Interviewer: How does a nanobody grip a surface of strands where aromatic and aliphatic side chains lie among charged ones, with polar loops alongside? That is the problem posed by this cupin domain-containing protein from a Candidatus Bathyarchaeota archaeon.

The target sequence is MGFKLDEWGSFLKVGTGYATDVDGKWCSFLETKKGAYRGNHIHPCDQYTVLLGGSAMVVKEINGQLIEYPMTENEVHVTPKGVAHILVPLEDAILYEWWQGPFEAEPCPGVFDEYTKNRDGPSD

The starting nanobody is QVQLVETGGGLVQPGGSLRLSCTASGFIDGIILMTWYRQAPGKQRELVAVIIVEPGITNYTDSVRGRFTISRDNTKNMVYLQMNSLKPEDTAVYYCNVPNLNSWGQGTQVTVSS

Backbone model:
Amino acid sequence: MGFKLDEWGSFLKVGTGYATDVDGKWCSFLETKKGAYRGNHIHPCDQYTVLLGGSAMVVKEINGQLIEYPMTENEVHVTPKGVAHILVPLEDAILYEWWQGPFEAEPCPGVFDEYTKNRDGPSD
Amino acid sequence: QVQLVETGGGLVQPGGSLRLSCTASGFIDGIILMTWYRQAPGKQRELVAVIIVEPGITNYTDSVRGRFTISRDNTKNMVYLQMNSLKPEDTAVYYCNVPNLNSWGQGTQVTVSS
Repeated sequence: MGFKLDEWGSFLKVGTGYATDVDGKWCSFLETKKGAYRGNHIHPCDQYTVLLGGSAMVVKEINGQLIEYPMTENEVHVTPKGVAHILVPLEDAILYEWWQGPFEAEPCPGVFDEYTKNRDGPSD
Repeated sequence: QVQLVETGGGLVQPGGSLRLSCTASGFIDGIILMTWYRQAPGKQRELVAVIIVEPGITNYTDSVRGRFTISRDNTKNMVYLQMNSLKPEDTAVYYCNVPNLNSWGQGTQVTVSS
């Protein structure tokens, strides 16, 4: 299995996405449209994200509170393992993400309802 | 901590080609990905191309796909942007960037004049 950024095209309702496994480590190159979201889940590995263009924030649930983290272009954002999070574009956003392990995600229903209710999600 | 120097810009006619080079020095072991951005006068800087350093997977913005090729030199920590079939709308200052280290070159001017 190799890394293929162009393989999926723009078929995703939430934006173009390309993802692959490189030697057991997941990585993805993503466009996420303003009216959409990604994430809304929990990973068992630390997640690293860098914003390459546009505007987005990550929202995390920390100690029962939802905390908004606006992303800065060319700054690596870390979502620690076990932290529920959602990616919310404020403009169409281009991102690169990587993990030090495989892609696994656990749903976190009810946590980010305020952010999902008027946005398109990956499972839509 | 990583220094980037671009070369290869210039004036070219529509339909022509240029090859940009970016030399990385300093803490190059920390580089995960390298990109080219461009900025035309009065416009926002935009992503053009990305290369994931290992294993060398590439991607491009739609306006250049099929015309531009990003590549790297295994032995010299250089990244190239081969720009073919150039159009007036490709006129911009082109910047090399290491996003995961927030490192930028000084830029090189590309002018496509009809």

Designer: It has to cover the greasy patches while accommodating their polar neighbors. All structures and binding changes here come from computation, not experiment. Residues are numbered sequentially along each chain, with no antibody scheme.

At the start, the binder's CDR1 and CDR2 lie against the strands, reaching target Phe29, Leu52, Tyr96 and Trp98, while CDR3 meets target Leu52 and the loop residue Asn74. In the framework, binder Tyr37 hydrogen-bonds to the backbone of target Leu52.

Interviewer: What happens with V50M and I52L in CDR2, plus N100W in CDR3?

Designer: That mutant comes out far behind the start in the prediction. Binder Val50 originally rests on target Phe29 and binder Ile52 on target Tyr96, while binder Asn100 only grazes target Val76 and Trp98. The mutant has no reliable placement. Extra bulk or altered branching could spoil the fit, but no single swap can be blamed.

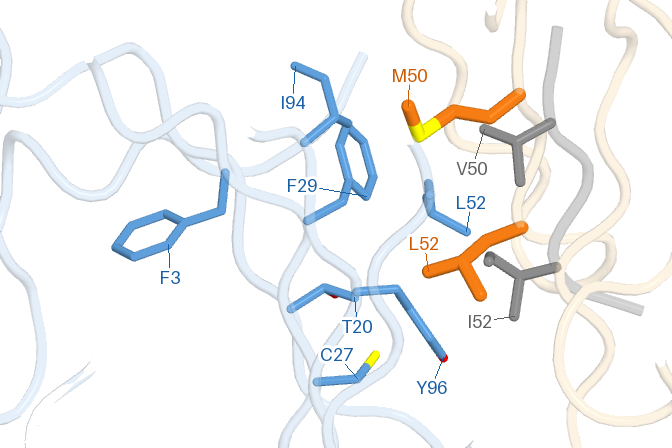
I52L and V50M near target Phe29, Leu52 and Tyr96, with old side chains gray, new ones orange and target residues blue. Dashes in these pictures mark polar contacts in a single prediction; only those that persist from model to model count as bonds in the text.

Interviewer: And L33G, I57V and P99E together?

Designer: They are predicted to be very harmful. In the start, binder Leu33 in CDR1 covers target Leu52 and Tyr96, binder Ile57 meets target Phe3 and Leu5, and binder Pro99 sits on target Leu52. No dependable pose remains. Two swaps remove nonpolar surface and the third puts a charge beside a leucine, so any could contribute.

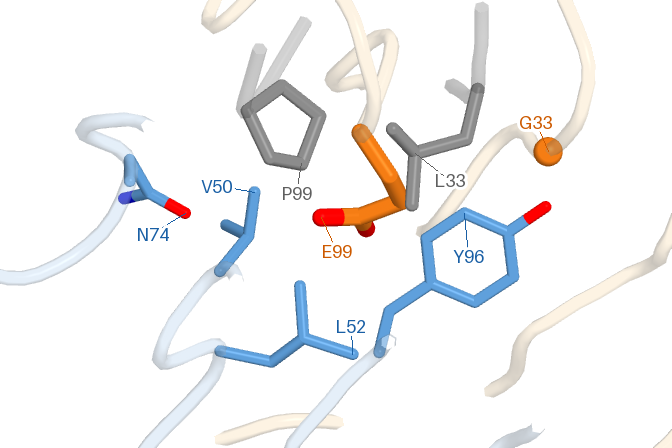
P99E and L33G with target Val50, Leu52, Asn74 and Tyr96.

Interviewer: What about P55T, N100I and N102D?

Designer: Expect a much weaker binder, with no clear docking position. Beforehand, binder Pro55 in CDR2 touches target Val22, binder Asn102 in CDR3 touches target Asn74, and binder Asn100 is peripheral. An aspartate might be unwelcome near target Glu73 and Glu75, though the swaps are not separated.

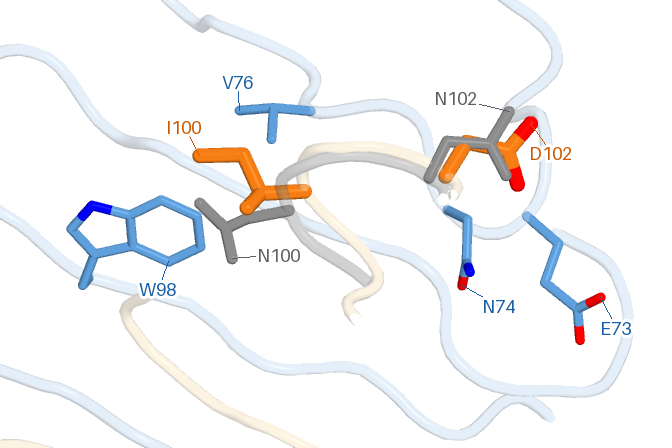
N100I and N102D, overlaid on the earlier pose, with target Glu73, Asn74, Val76 and Trp98.

Interviewer: Suppose the only swap is N102R.

Designer: The prediction puts it far behind the start. Unlike the asparagine, which lies against target Asn74, the arginine finds no steady partner. The nanobody shifts: its Ile32 gains target Tyr96 and its Trp104 gains target Asn74, but its Pro55 leaves target Val22. A positive charge near an acidic loop apparently does not suffice.

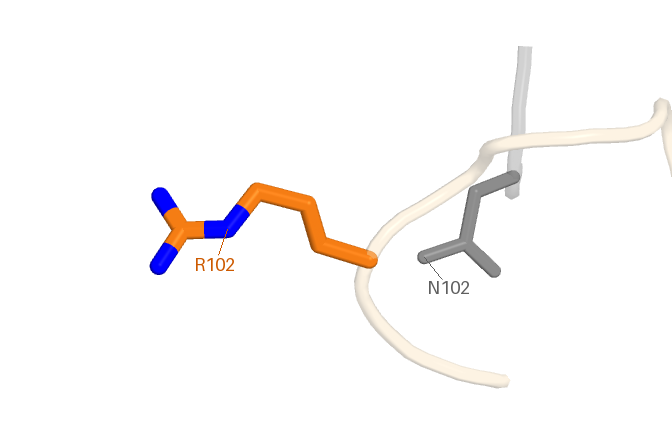
N102R, with the old binder overlaid on the new pose and no target residue close enough to draw.

Interviewer: How does the combination of I52Y, P55T and N102R fare?

Designer: It comes out ahead in the prediction and becomes the running best, carrying all three swaps forward. Where the isoleucine met only target Tyr96, binder Tyr52 spans target Cys27, Tyr96 and Trp98. Binder Thr55 keeps target Val22, and binder Arg102 reaches target Asn74 and Glu75.

The pose moves too, bringing binder Val50 onto target Tyr96, binder Glu54 onto target Lys25, and binder Tyr37 into a hydrogen bond with target Asn74. A broad ring plausibly suits this aromatic patch, but the credit belongs to the combination.

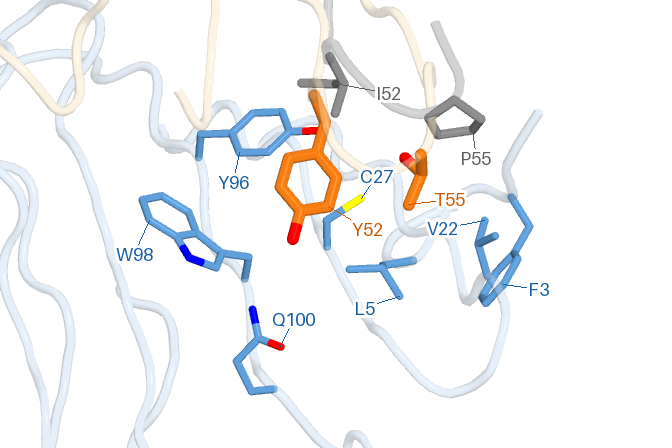
I52Y and P55T with target Val22, Cys27, Tyr96 and Trp98.

Interviewer: From there, what does T55Q do?

Designer: It is predicted to be severely harmful. The threonine sits against target Val22, whereas the glutamine mutant has no trustworthy pose. Perhaps a longer, flexible side chain fits poorly at this point in CDR2.

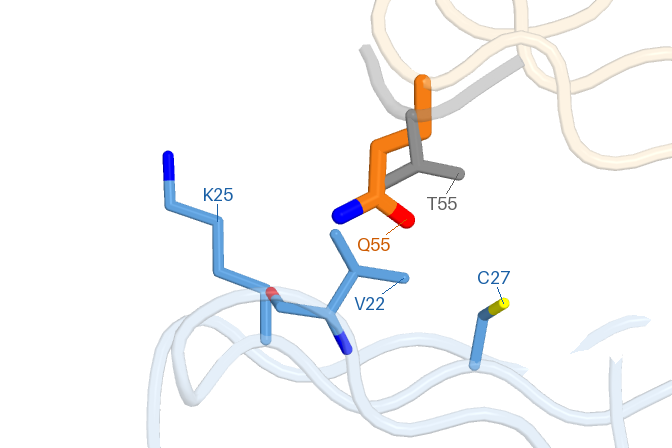
T55Q, overlaid on the earlier pose, with target Val22, Lys25 and Cys27.

Interviewer: And Y52W?

Designer: This mutant is expected to be a stronger binder, and it takes over as the running best. Binder Trp52 retains target Cys27 and Trp98, gives up target Tyr96, and adds target Lys25 and Trp26. Binder Val50 also gains target Leu52, and binder Ile57 gains target Asp21. Since this swap stands alone, the improvement is its own, probably because the larger indole covers more of the strand surface.

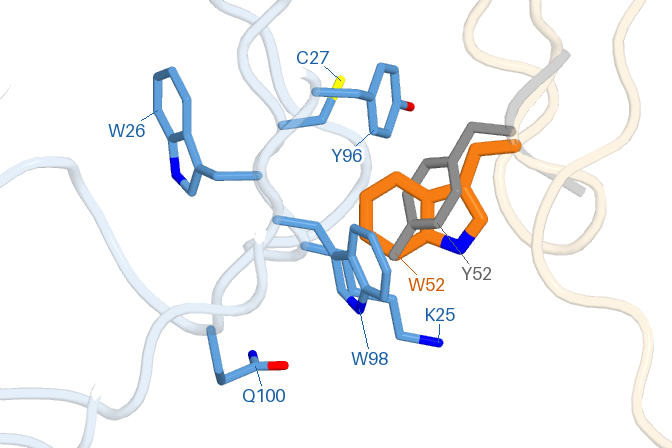
Y52W with target Lys25, Trp26, Cys27, Tyr96 and Trp98.

Interviewer: Over in CDR3, how about P99S?

Designer: It falls behind the running best in the prediction. The proline touches target Leu52 and Asn74. Serine keeps Asn74 and hydrogen-bonds to it, but loses the leucine. Elsewhere, binder Leu33 gains target Val50 and binder Ile57 loses target Asp21. The new bond seemingly fails to repay proline's nonpolar contact or its rigidity.

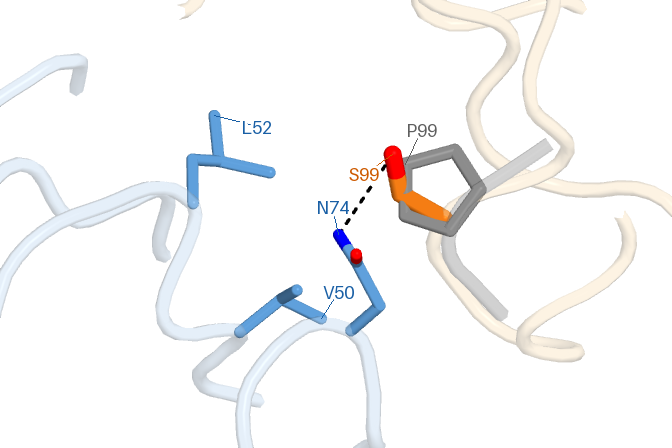
P99S with target Val50, Leu52 and Asn74.

Interviewer: Take W52I, T55F and R102G as a set.

Designer: A much weaker binder is expected. Binder Ile52 touches only target Tyr96, abandoning the tryptophan's patch. Binder Phe55 keeps target Val22 and trades target Lys25 for Cys27. Binder Gly102 hardly reaches target Asn74, and the arginine's salt bridge to target Glu75 is gone. As the pose shifts, binder Leu47 and Val50 lose hydrophobic contacts too. Removing the indole is a plausible cause, though not isolated here.

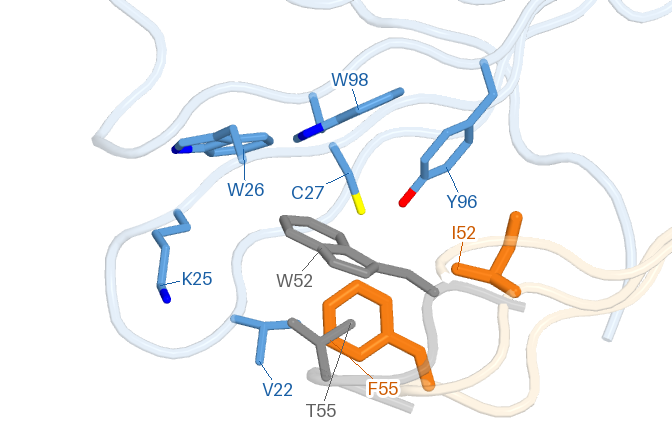
W52I and T55F with target Val22, Lys25, Trp26, Cys27, Tyr96 and Trp98.

Interviewer: What is the effect of T55V?

Designer: In the prediction it lands far behind. Threonine touches target Val22 and Lys25, while valine has no lasting contact. Binder Trp52 also loses target Trp26, binder Glu54 loses target Lys25, and binder Tyr37 stops pressing on target Leu52. The two side chains are nearly the same shape, so the hydroxyl may matter in this design, but the contacts do not show how.

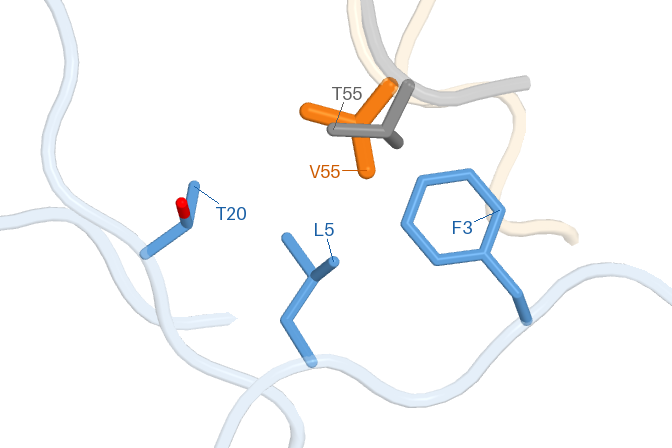
T55V, with the old binder overlaid on the new pose, near target Phe3, Leu5 and Thr20.

Interviewer: And N59V, further along CDR2?

Designer: That swap is predicted to be very harmful. Both side chains touch target Phe29, but with valine the nanobody repositions. Binder Ile32 loses target Trp98, binder Leu47 loses target Phe29, and binder Val50 loses target Tyr96. New contacts, including binder Trp52 on target Thr20, apparently do not compensate. A greasier side chain is not automatically a better neighbor for an aromatic ring.

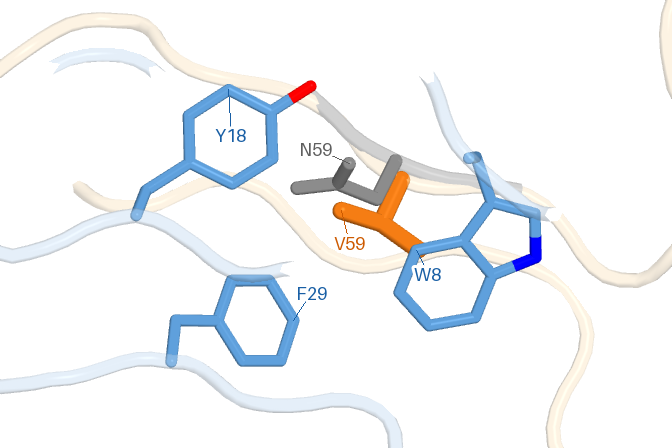
N59V, with the old binder overlaid on the new pose, near target Trp8, Tyr18 and Phe29.

Interviewer: What comes of T55I, N59Q and R102L?

Designer: The mutant trails far behind in the prediction. Binder Ile55 leaves target Val22 and Lys25 and just brushes target Thr20. Binder Gln59 still meets target Phe29, and binder Leu102 keeps target Asn74 without the salt bridge. The pose shifts, and binder Ile32, Leu47 and Val50 lose the same partners as with N59V. That hints at a need for asparagine's particular shape at 59, although the other swaps cloud the comparison.

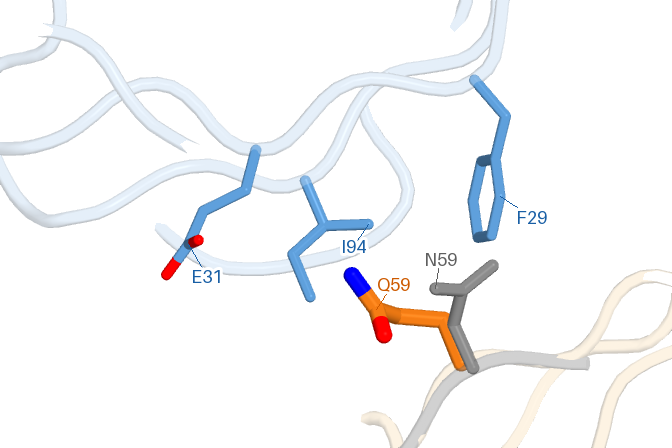
N59Q, with the old binder overlaid on the new pose, near target Phe29, Glu31 and Ile94.

Interviewer: How does the binder respond to V50W?

Designer: Predicted binding is far weaker. Binder Val50 nestles among target Phe29, Leu52 and Tyr96, and with tryptophan no convincing complex emerges. The likely reason is that a space suited to valine cannot hold an indole.

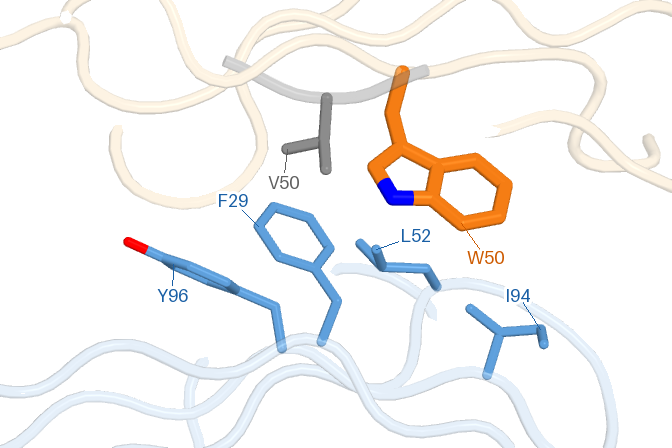
V50W with target Phe29, Leu52, Ile94 and Tyr96.

Interviewer: What about R102N, which restores the starting residue?

Designer: It is predicted to be harmless, coming out about level, and the running best keeps its arginine. Asparagine holds on to target Asn74 but gives up target Glu75 and the salt bridge. That ion pair therefore seems to add little here, perhaps because water competes for both charges.

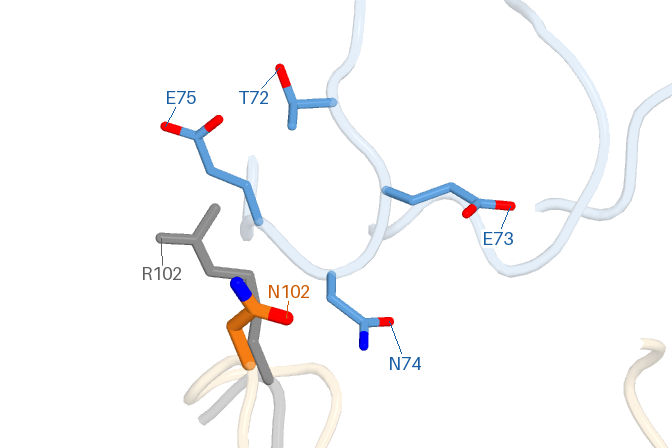
R102N with target Thr72, Glu73, Asn74 and Glu75.

Interviewer: And W52R?

Designer: The expectation is a far weaker binder. Arginine reaches target Tyr96 and Trp98 but loses the tryptophan's contacts with target Lys25, Trp26 and Cys27. Binder Val50 also comes off target Leu52 and Tyr96, and binder Ile57 off target Asp21. A flexible, charged chain is probably a poor substitute for a broad ring, especially near a lysine.

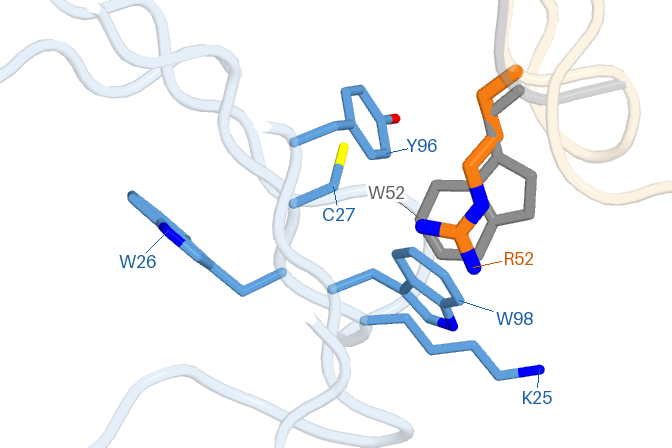
W52R with target Lys25, Trp26, Cys27, Tyr96 and Trp98.

Interviewer: In CDR1, what does L33S do?

Designer: It is predicted to be highly harmful. Binder Leu33 lies against target Tyr96 and Trp98, and the serine mutant cannot be placed with confidence. A small polar residue presumably leaves those rings poorly covered, which would also fit the earlier mutant containing L33G.

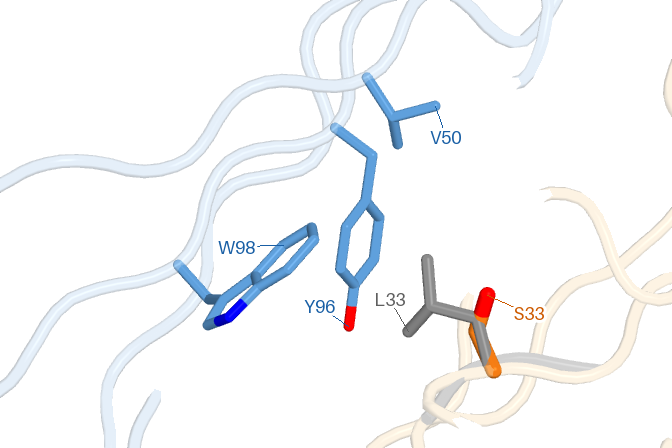
L33S, overlaid on the earlier pose, with target Val50, Tyr96 and Trp98.

Interviewer: Which design is best overall?

Designer: The one carrying I52W, P55T and N102R. It comes out far ahead of the start in the prediction, with a confidently modelled interface.

Its sequence is QVQLVETGGGLVQPGGSLRLSCTASGFIDGIILMTWYRQAPGKQRELVAVIWVETGITNYTDSVRGRFTISRDNTKNMVYLQMNSLKPEDTAVYYCNVPNLRSWGQGTQVTVSS

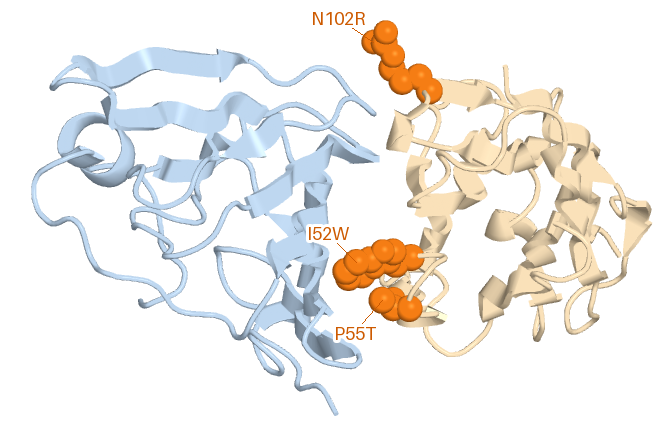
The whole final complex, with the target pale blue, the binder pale orange and side chains that differ from the start as orange spheres.

Interviewer: So what does this target want from a binder?

Designer: The predictions favor closely fitted cover for its strands. That means a large aromatic at binder position 52, preferably tryptophan, across target Lys25, Trp26, Cys27 and Trp98. It also means leucine at binder 33 against target Tyr96 and Trp98, and a compact valine at binder 50 among target Phe29, Leu52 and Tyr96.

Around that core, they favor binder Thr55 by target Val22 and Lys25, binder Asn59 by target Phe29, and binder Pro99 on target Leu52. Framework Tyr37 and Leu47 support the modelled interface, and binder Glu54 pairs with target Lys25, though none is tested by a swap. With Trp52 in place, binder 102 takes arginine or asparagine about equally well.

The predictions argue against an indole at binder 50, arginine at 52, serine at 33 or 99, valine or glutamine at 55, and valine at 59. On this surface, an added hydrogen bond or salt bridge appears to matter less than preserving the hydrophobic fit.